Client: My target is an addiction module antitoxin from Cyanophyceae: MTSVQISASDSYQDYLITSLKVPEEAAGYLDAILEEENPEPNLLLSALEDVAIALGEVKLSSEKSKLHQQKLKDFLHKQEIEVVYELSSWLKVLGLKLTVKVSED

The starting design is a 69-residue minibinder: SIIITAPIPGIIGDVIIEVPTTDKEEADKIINKAVNKALRARGYPTGTRMAGNLKHIAKKEYEKALARQ

Structure prediction before any mutation:
């Protein structure tokens, strides 16, 4: 392909996905996303989708990665507090751990 | 002061941040504000995935600079 029109958001997406293929990078990214005071709509969902793509390509087969991405969408449509447990288990498959820390003010 | 550079490849160039503290919690707040300011000055929205990743990168650069102290 010799010429392609790429928007700034498309170009950044490729860079972002590549950078997230290291679990430590994905964890830091999600931490920063969770600290956002004025998030755009669906920011956390979009960030989790990024991580699913990046780490799914590294840790899972292509078929399992696609299923894992769909699982995220399925449980996040629920309006139940128990979705936190599903998120915790889902992150663990990707080598990530959901933790709680005391905030210092 | 610790001066860090948070690169955003292919989009807005480097963001240079001066962090006048070694207190990590206060530094995180300073970095978040500085990133938001830099994005707004360049006409970019905050509260985005790009903004979040830039803050993550900046905090990594800060910790690297702090370790060299």
């Amino acid at each position: 392909m010799t010429s392609v029109q790429i928007s700034a958001s498309d170009s950044y997406q490729d860079y972002l996905i590549t950078s997230l293929k290291v679990p430590e990078e994905a964890a830091g990214y999600l931490d920063a996303i969770l600290e956002e005071e004025n998030p755009e709509p669906n920011l956390l969902l979009s960030a989790l989708e990024d991580v699913a793509i990046a780490l799914g390509e590294v840790k899972l087969s292509s078929e399992k990665s696609k299923l894992h991405q769909q699982k995220l969408k399925d449980f996040l449509h629920k309006q139940e507090i128990e979705v936190v447990y599903e998120l915790s288990s889902w992150l663990k498959v990707l080598g990530l751990k959901l933790t709680v820390k005391v905030s210092e003010d | 002061s610790i001066i860090i550079t948070a690169p955003i490849p292919g989009i807005i160039g480097d963001v240079i941040i001066e962090v006048p503290t070694t207190d990590k919690e206060e530094a995180d707040k300073i970095i978040n504000k500085a990133v938001n300011k830099a994005l707004r000055a360049r006409g970019y929205p905050t509260g985005t995935r790009m903004a979040g990743n830039l803050k993550h990168i900046a905090k990594k650069e800060y910790e690297k600079a702090l370790a060299r102290q």

Where does it sit?

Consultant: Mainly against the target's helices. The binder's second helix meets a patch formed by target Tyr12, Leu16 and Tyr29, bordered by acidic Glu25, Glu35, Glu36 and Asp50. Binder loops reach target Tyr15 and Glu40. Every structure and binding effect here is computed, not measured.

Client: What does Ile11→Val do in the binder's early loop?

Consultant: Predicted binding is essentially unchanged. Ile11 only grazes target Ala8 and Tyr12, and the shorter valine makes no lasting contact, so there seems little to lose. The starting design remains the current lead.

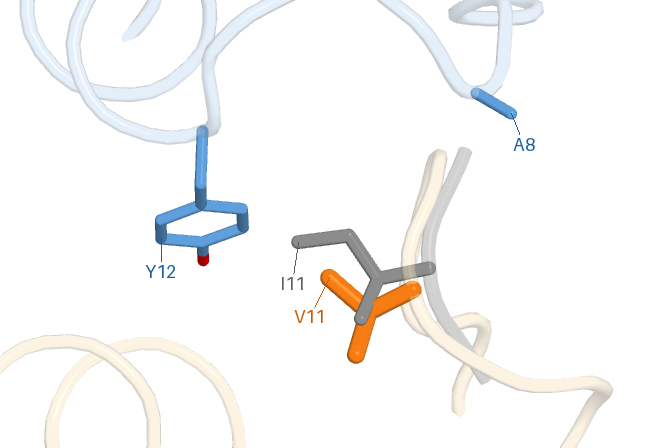
Binder Ile11→Val near target Ala8 and Tyr12, with the old side chain gray, the new one orange and target residues blue. Only one of the repeated predictions is pictured each time, with dashes for its possible hydrogen bonds; a bond that most other predictions lack is treated as absent in the text.

Client: And Asn53→Met, in the second helix?

Consultant: Predicted affinity stays about level, and the mutation is not kept. Methionine still rests on target Leu16 and Tyr29 but gives up the hydrogen bond to Tyr12. New packing of binder Ile8 and Ile57 against target Tyr15 may compensate.

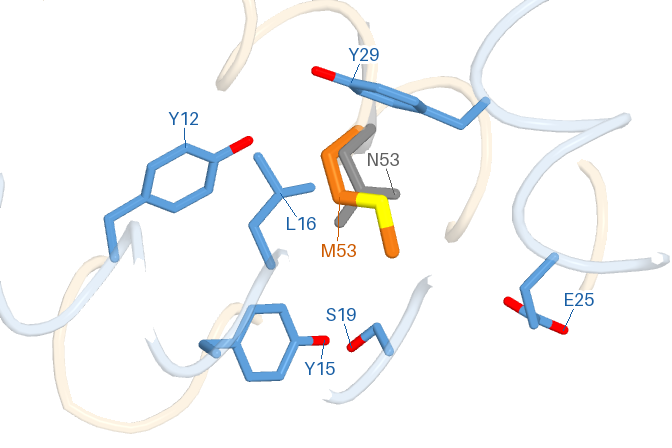
Asn53→Met among target Tyr12, Tyr15, Leu16 and Tyr29.

Client: What about Asn53→Gln?

Consultant: Predicted binding is stronger, and this variant becomes the current lead. Glutamine carries the same amide one carbon farther out, keeping the hydrogen bond to target Tyr12, adding one to Ser19, and lying against Tyr12, Leu16 and Tyr29. That reach probably helps. Target Tyr15 also gains a hydrogen bond to the backbone of binder Pro7 and contact with binder Ile8.

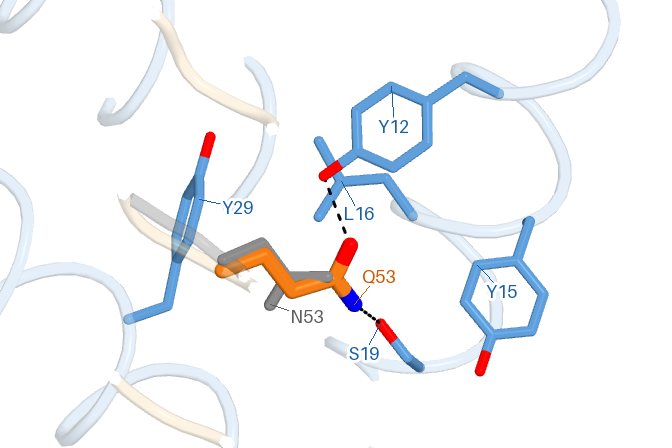
Asn53→Gln with target Tyr12, Leu16, Ser19 and Tyr29.

Client: Suppose Gly47→His, in the loop before the second helix, accompanies His56→Asp within it.

Consultant: The pair is expected to reduce affinity sharply, and no reliable bound arrangement emerges. In the current lead, Gly47 forms a backbone-to-backbone hydrogen bond with target Glu40, while His56 hydrogen-bonds to target Glu25 and covers Gly28 and Tyr29. Loop crowding or repulsion between acids could each be responsible.

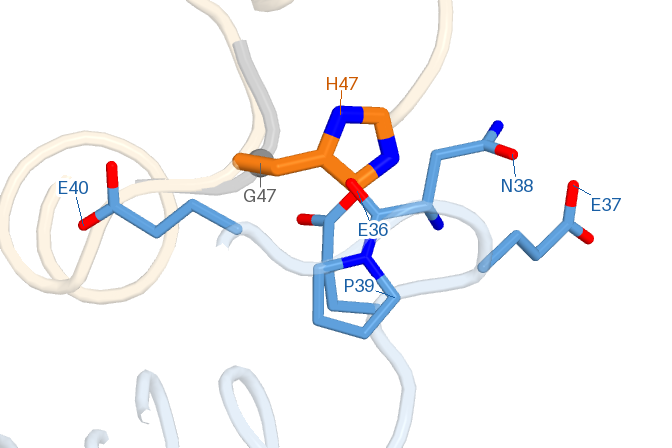
Gly47→His overlaid on the earlier pose, beside target residues Glu36 to Glu40.

Client: How does Gln53→Phe fare?

Consultant: Predicted affinity hardly moves, so glutamine stays. The ring contacts target Tyr12, Tyr15, Leu16, Ser19 and Tyr29 but cannot make glutamine's hydrogen bonds. Broad aromatic packing apparently makes up for them.

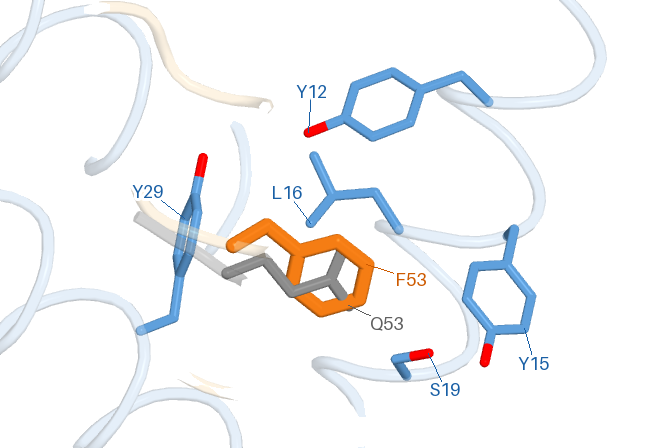
Gln53→Phe among target Tyr12, Tyr15, Leu16, Ser19 and Tyr29.

Client: What about the binder's own Glu25→Arg in the first helix, with Lys64→Ile in the second?

Consultant: Predicted binding is much the same, and neither is kept. Arginine still touches target Glu104, shedding both an unfavorable charge pairing with Asp105 and a hydrogen bond to its backbone, effects that may cancel. Binder position 64 has no stable target contact either way.

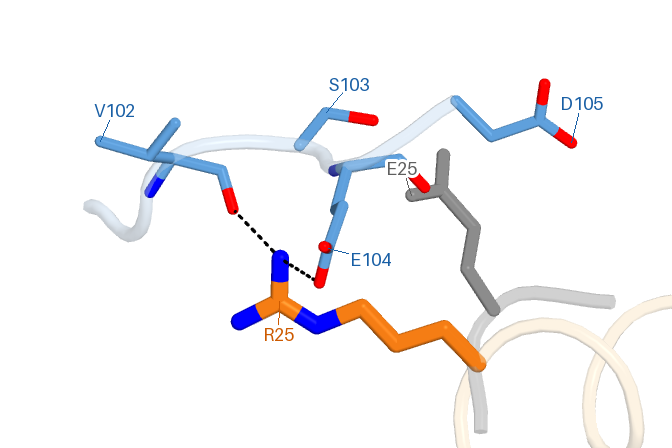
Binder Glu25→Arg near target Val102, Glu104 and Asp105.

Client: And Gly47→Lys with Lys59→Glu in the second helix?

Consultant: Predicted affinity decreases steeply. Lys47 reaches target Glu36 and Asn38, hydrogen-bonding to the latter's backbone, but the bond to Glu40 is gone. Binder position 59 trades its salt bridge with target Glu35 for an acid facing an acid. Either mutation could account for the drop.

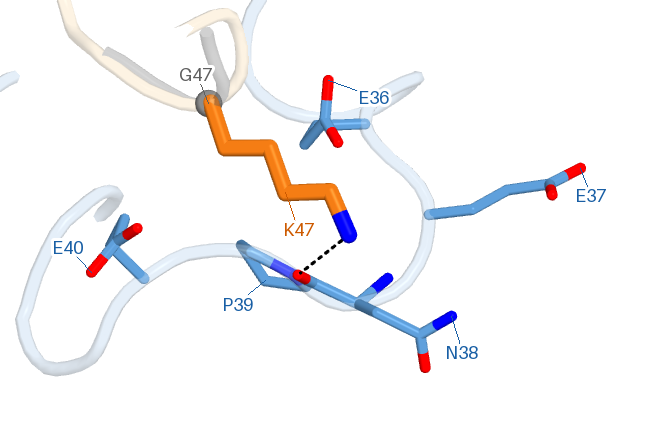
Gly47→Lys beside target Glu36, Asn38 and Glu40.

Client: What does Gly47→Tyr do alone?

Consultant: It is predicted to impair binding severely. Tyrosine leans on target Glu40 without making the backbone hydrogen bond, and binder Gln53 stops packing against target Tyr12. Changing this position is therefore enough for a large predicted loss.

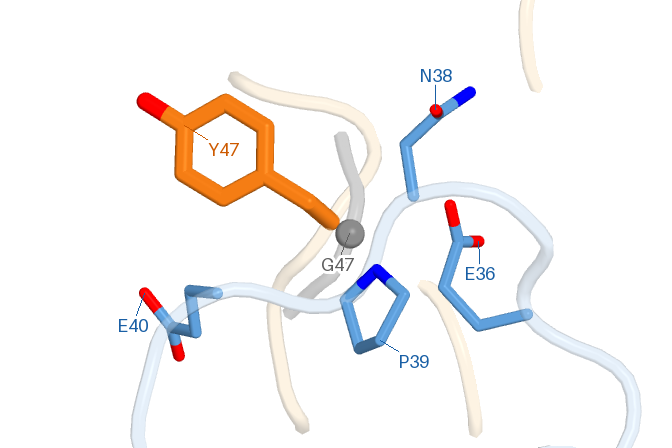
Gly47→Tyr near target Asn38, Pro39 and Glu40.

Client: And the smaller Gly47→Val?

Consultant: Predicted binding is again far weaker. Valine touches target Glu36 and Glu40, but the backbone bond disappears, binder Thr48 leaves target Glu40, and binder Arg49 leaves target Leu43. Glycine, having no side chain, probably permits a close approach or backbone shape that these replacements cannot.

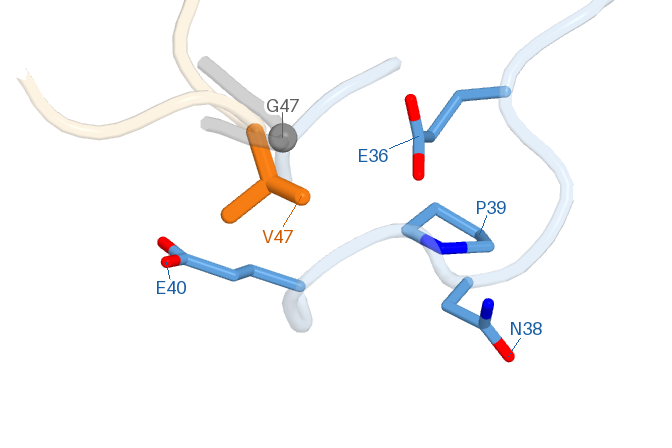
Gly47→Val near target Glu36, Pro39 and Glu40.

Client: Back in the early loop, what about Ile8→Leu with Ile11→Arg?

Consultant: This variant is expected to reduce affinity. In the current lead, both isoleucines rest on target Tyr12, and Ile8 also meets target Tyr15. Neither replacement holds a contact, suggesting that this hydrophobic cover matters, though the two effects cannot be separated.

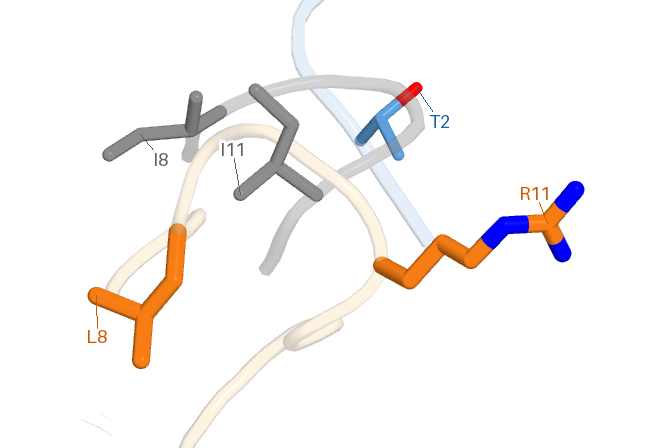
Ile8→Leu and Ile11→Arg with target Thr2, the old binder overlaid on the new pose.

Client: How about Arg49→Lys, in the second helix?

Consultant: Predicted affinity is comparable, and arginine stays. Lysine preserves the salt bridge to target Asp50 and the hydrogen bond to Gln13, adds one to Ser46, and still lies along Tyr29 and Leu43. Either long, positive side chain seems to suit this spot.

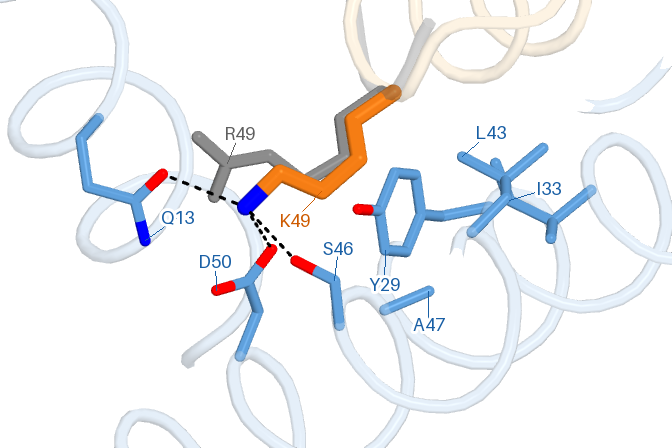
Arg49→Lys among target Gln13, Leu43, Ser46 and Asp50.

Client: And Arg49→Glu with nearby Ala51→Glu?

Consultant: Predicted binding is much weaker, with no dependable placement of the binder. Ala51 has no regular partner in the current lead, whereas Arg49 pairs with target Asp50. Reversing that charge is the likelier cause, but the second acid may contribute.

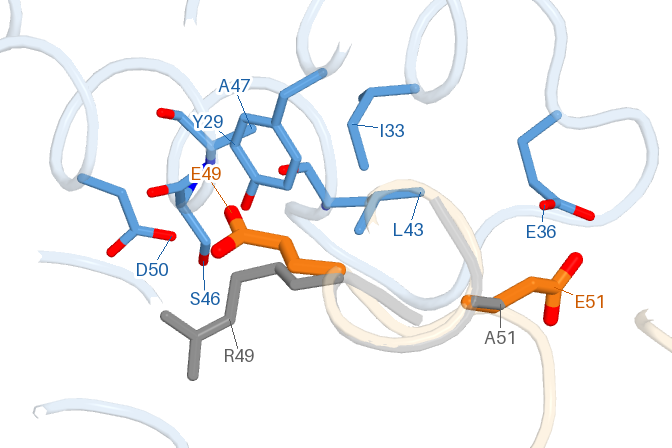
Arg49→Glu and Ala51→Glu overlaid on the earlier pose, near target Glu36, Leu43 and Asp50.

Client: Farther along that helix, what do His56→Asn and Lys60→Asp do?

Consultant: Together they are predicted to impair binding. Asn56 still hydrogen-bonds to target Glu25 and contacts Gly28 and Tyr29. Binder Asp60, however, puts a negative charge beside that glutamate where lysine made a salt bridge. Repulsion is a plausible explanation, although no variant isolates it.

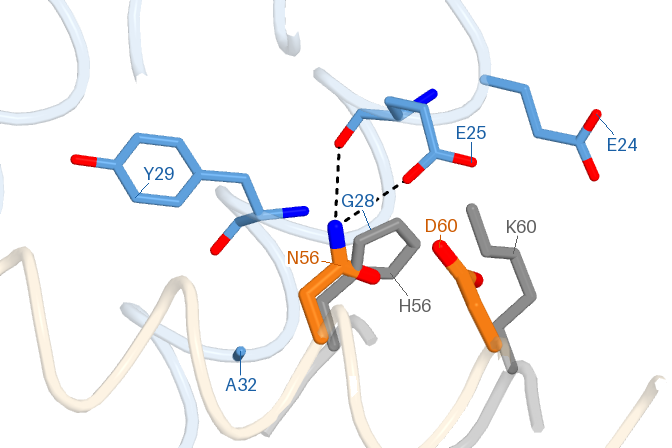
His56→Asn and Lys60→Asp beside target Glu25, Gly28 and Tyr29.

Client: What about Pro7→Asn in the early loop, with Lys60→Arg?

Consultant: Predicted affinity increases, and both join Gln53 in the current lead. Arg60 keeps the salt bridge to target Glu25 and also packs against it, while Asn7 loses proline's backbone hydrogen bond to target Tyr15. Arginine's broader charged group may help, but neither mutation can be credited alone. Binder Asn32 gains a hydrogen bond to target Glu35, and binder Gln53 reaches target Tyr15, yet both contacts also appear in the preceding variant.

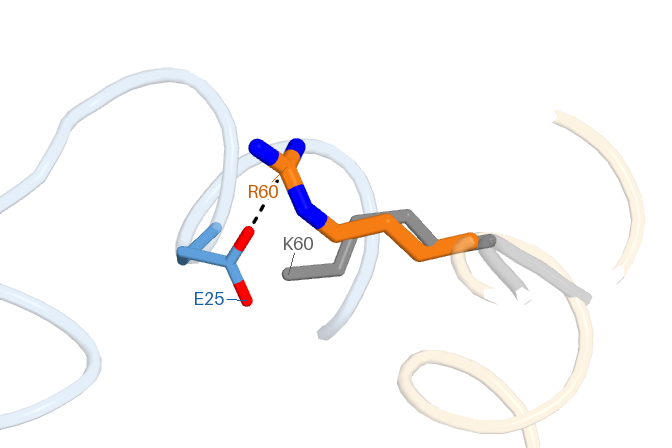
Lys60→Arg beside target Glu25.

Client: And Asp28→Asn in the first helix, with Lys55→Gln in the second?

Consultant: Predicted binding holds steady, so the current lead stands. Asn28 removes a negative charge near target Glu35, while binder Gln55 gives up a salt bridge to target Glu36. Both amides only brush the target, and the relief may offset the loss.

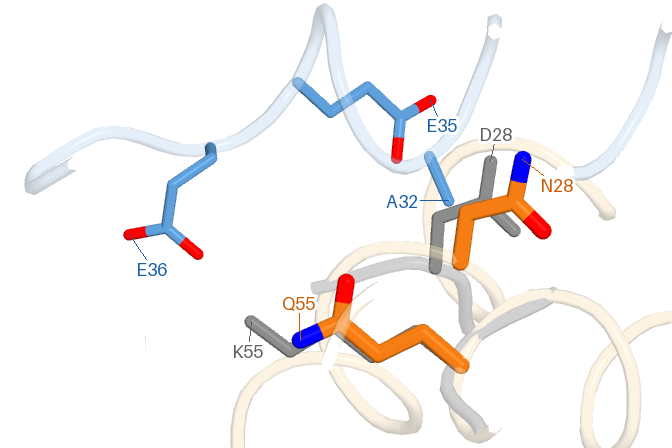
Asp28→Asn and Lys55→Gln near target Ala32, Glu35 and Glu36.

Client: What happens with Lys29→Asn in the first helix and Gly52→Arg in the second?

Consultant: Predicted affinity decreases greatly, and the binder's position becomes uncertain. In the current lead, Lys29 skims target Glu104 and Asp105, and binder Gly52 lightly meets target Tyr29, Ala32, Ile33 and Glu36. Arginine may be too bulky between the helices despite the nearby acids, though its effect is not isolated.

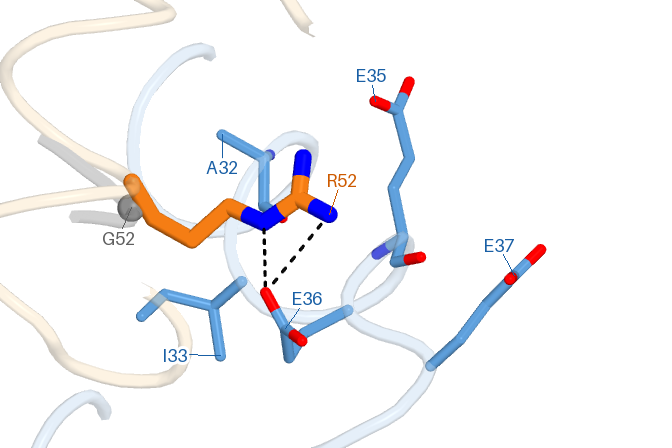
Gly52→Arg near target Ala32, Ile33 and Glu36.

Client: Which design is best overall?

Consultant: The one carrying Pro7→Asn, Asn53→Gln and Lys60→Arg. Its predicted binding is far stronger than the starting design's, and its interface is modelled with confidence. Its sequence is: SIIITANIPGIIGDVIIEVPTTDKEEADKIINKAVNKALRARGYPTGTRMAGQLKHIAKREYEKALARQ

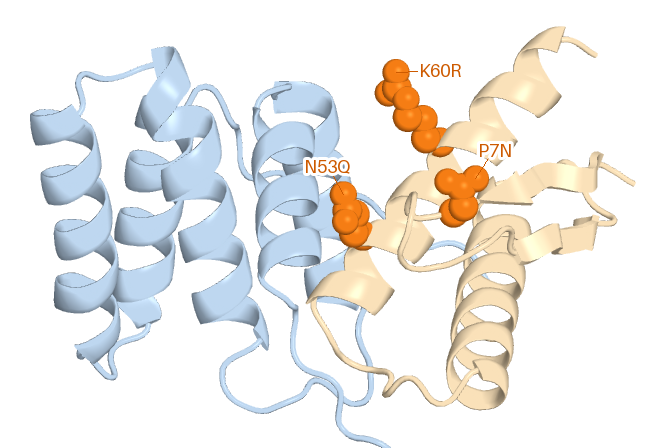
The final complex, with the target pale blue, the binder pale orange, and binder Asn7, Gln53 and Arg60 as orange spheres.

Client: So what does this target want from a binder?

Consultant: The predictions favor a helix that covers the target's tyrosine-rich patch and offers positive charges to the surrounding acids. At binder position 53, glutamine combines packing with hydrogen bonds to target Tyr12 and Ser19, and phenylalanine does about as well. Position 49 suits arginine or lysine facing target Asp50. The best design also sets His56 and Arg60 against target Glu25, Lys59 against target Glu35, and Ile8 and Ile11 against target Tyr12.

They also favor keeping binder Gly47 for its backbone bond to target Glu40. On the less certain evidence of paired mutations, they argue against acids at binder positions 49, 56, 59 and 60, bulk at 52, and losing the early loop's hydrophobic contacts.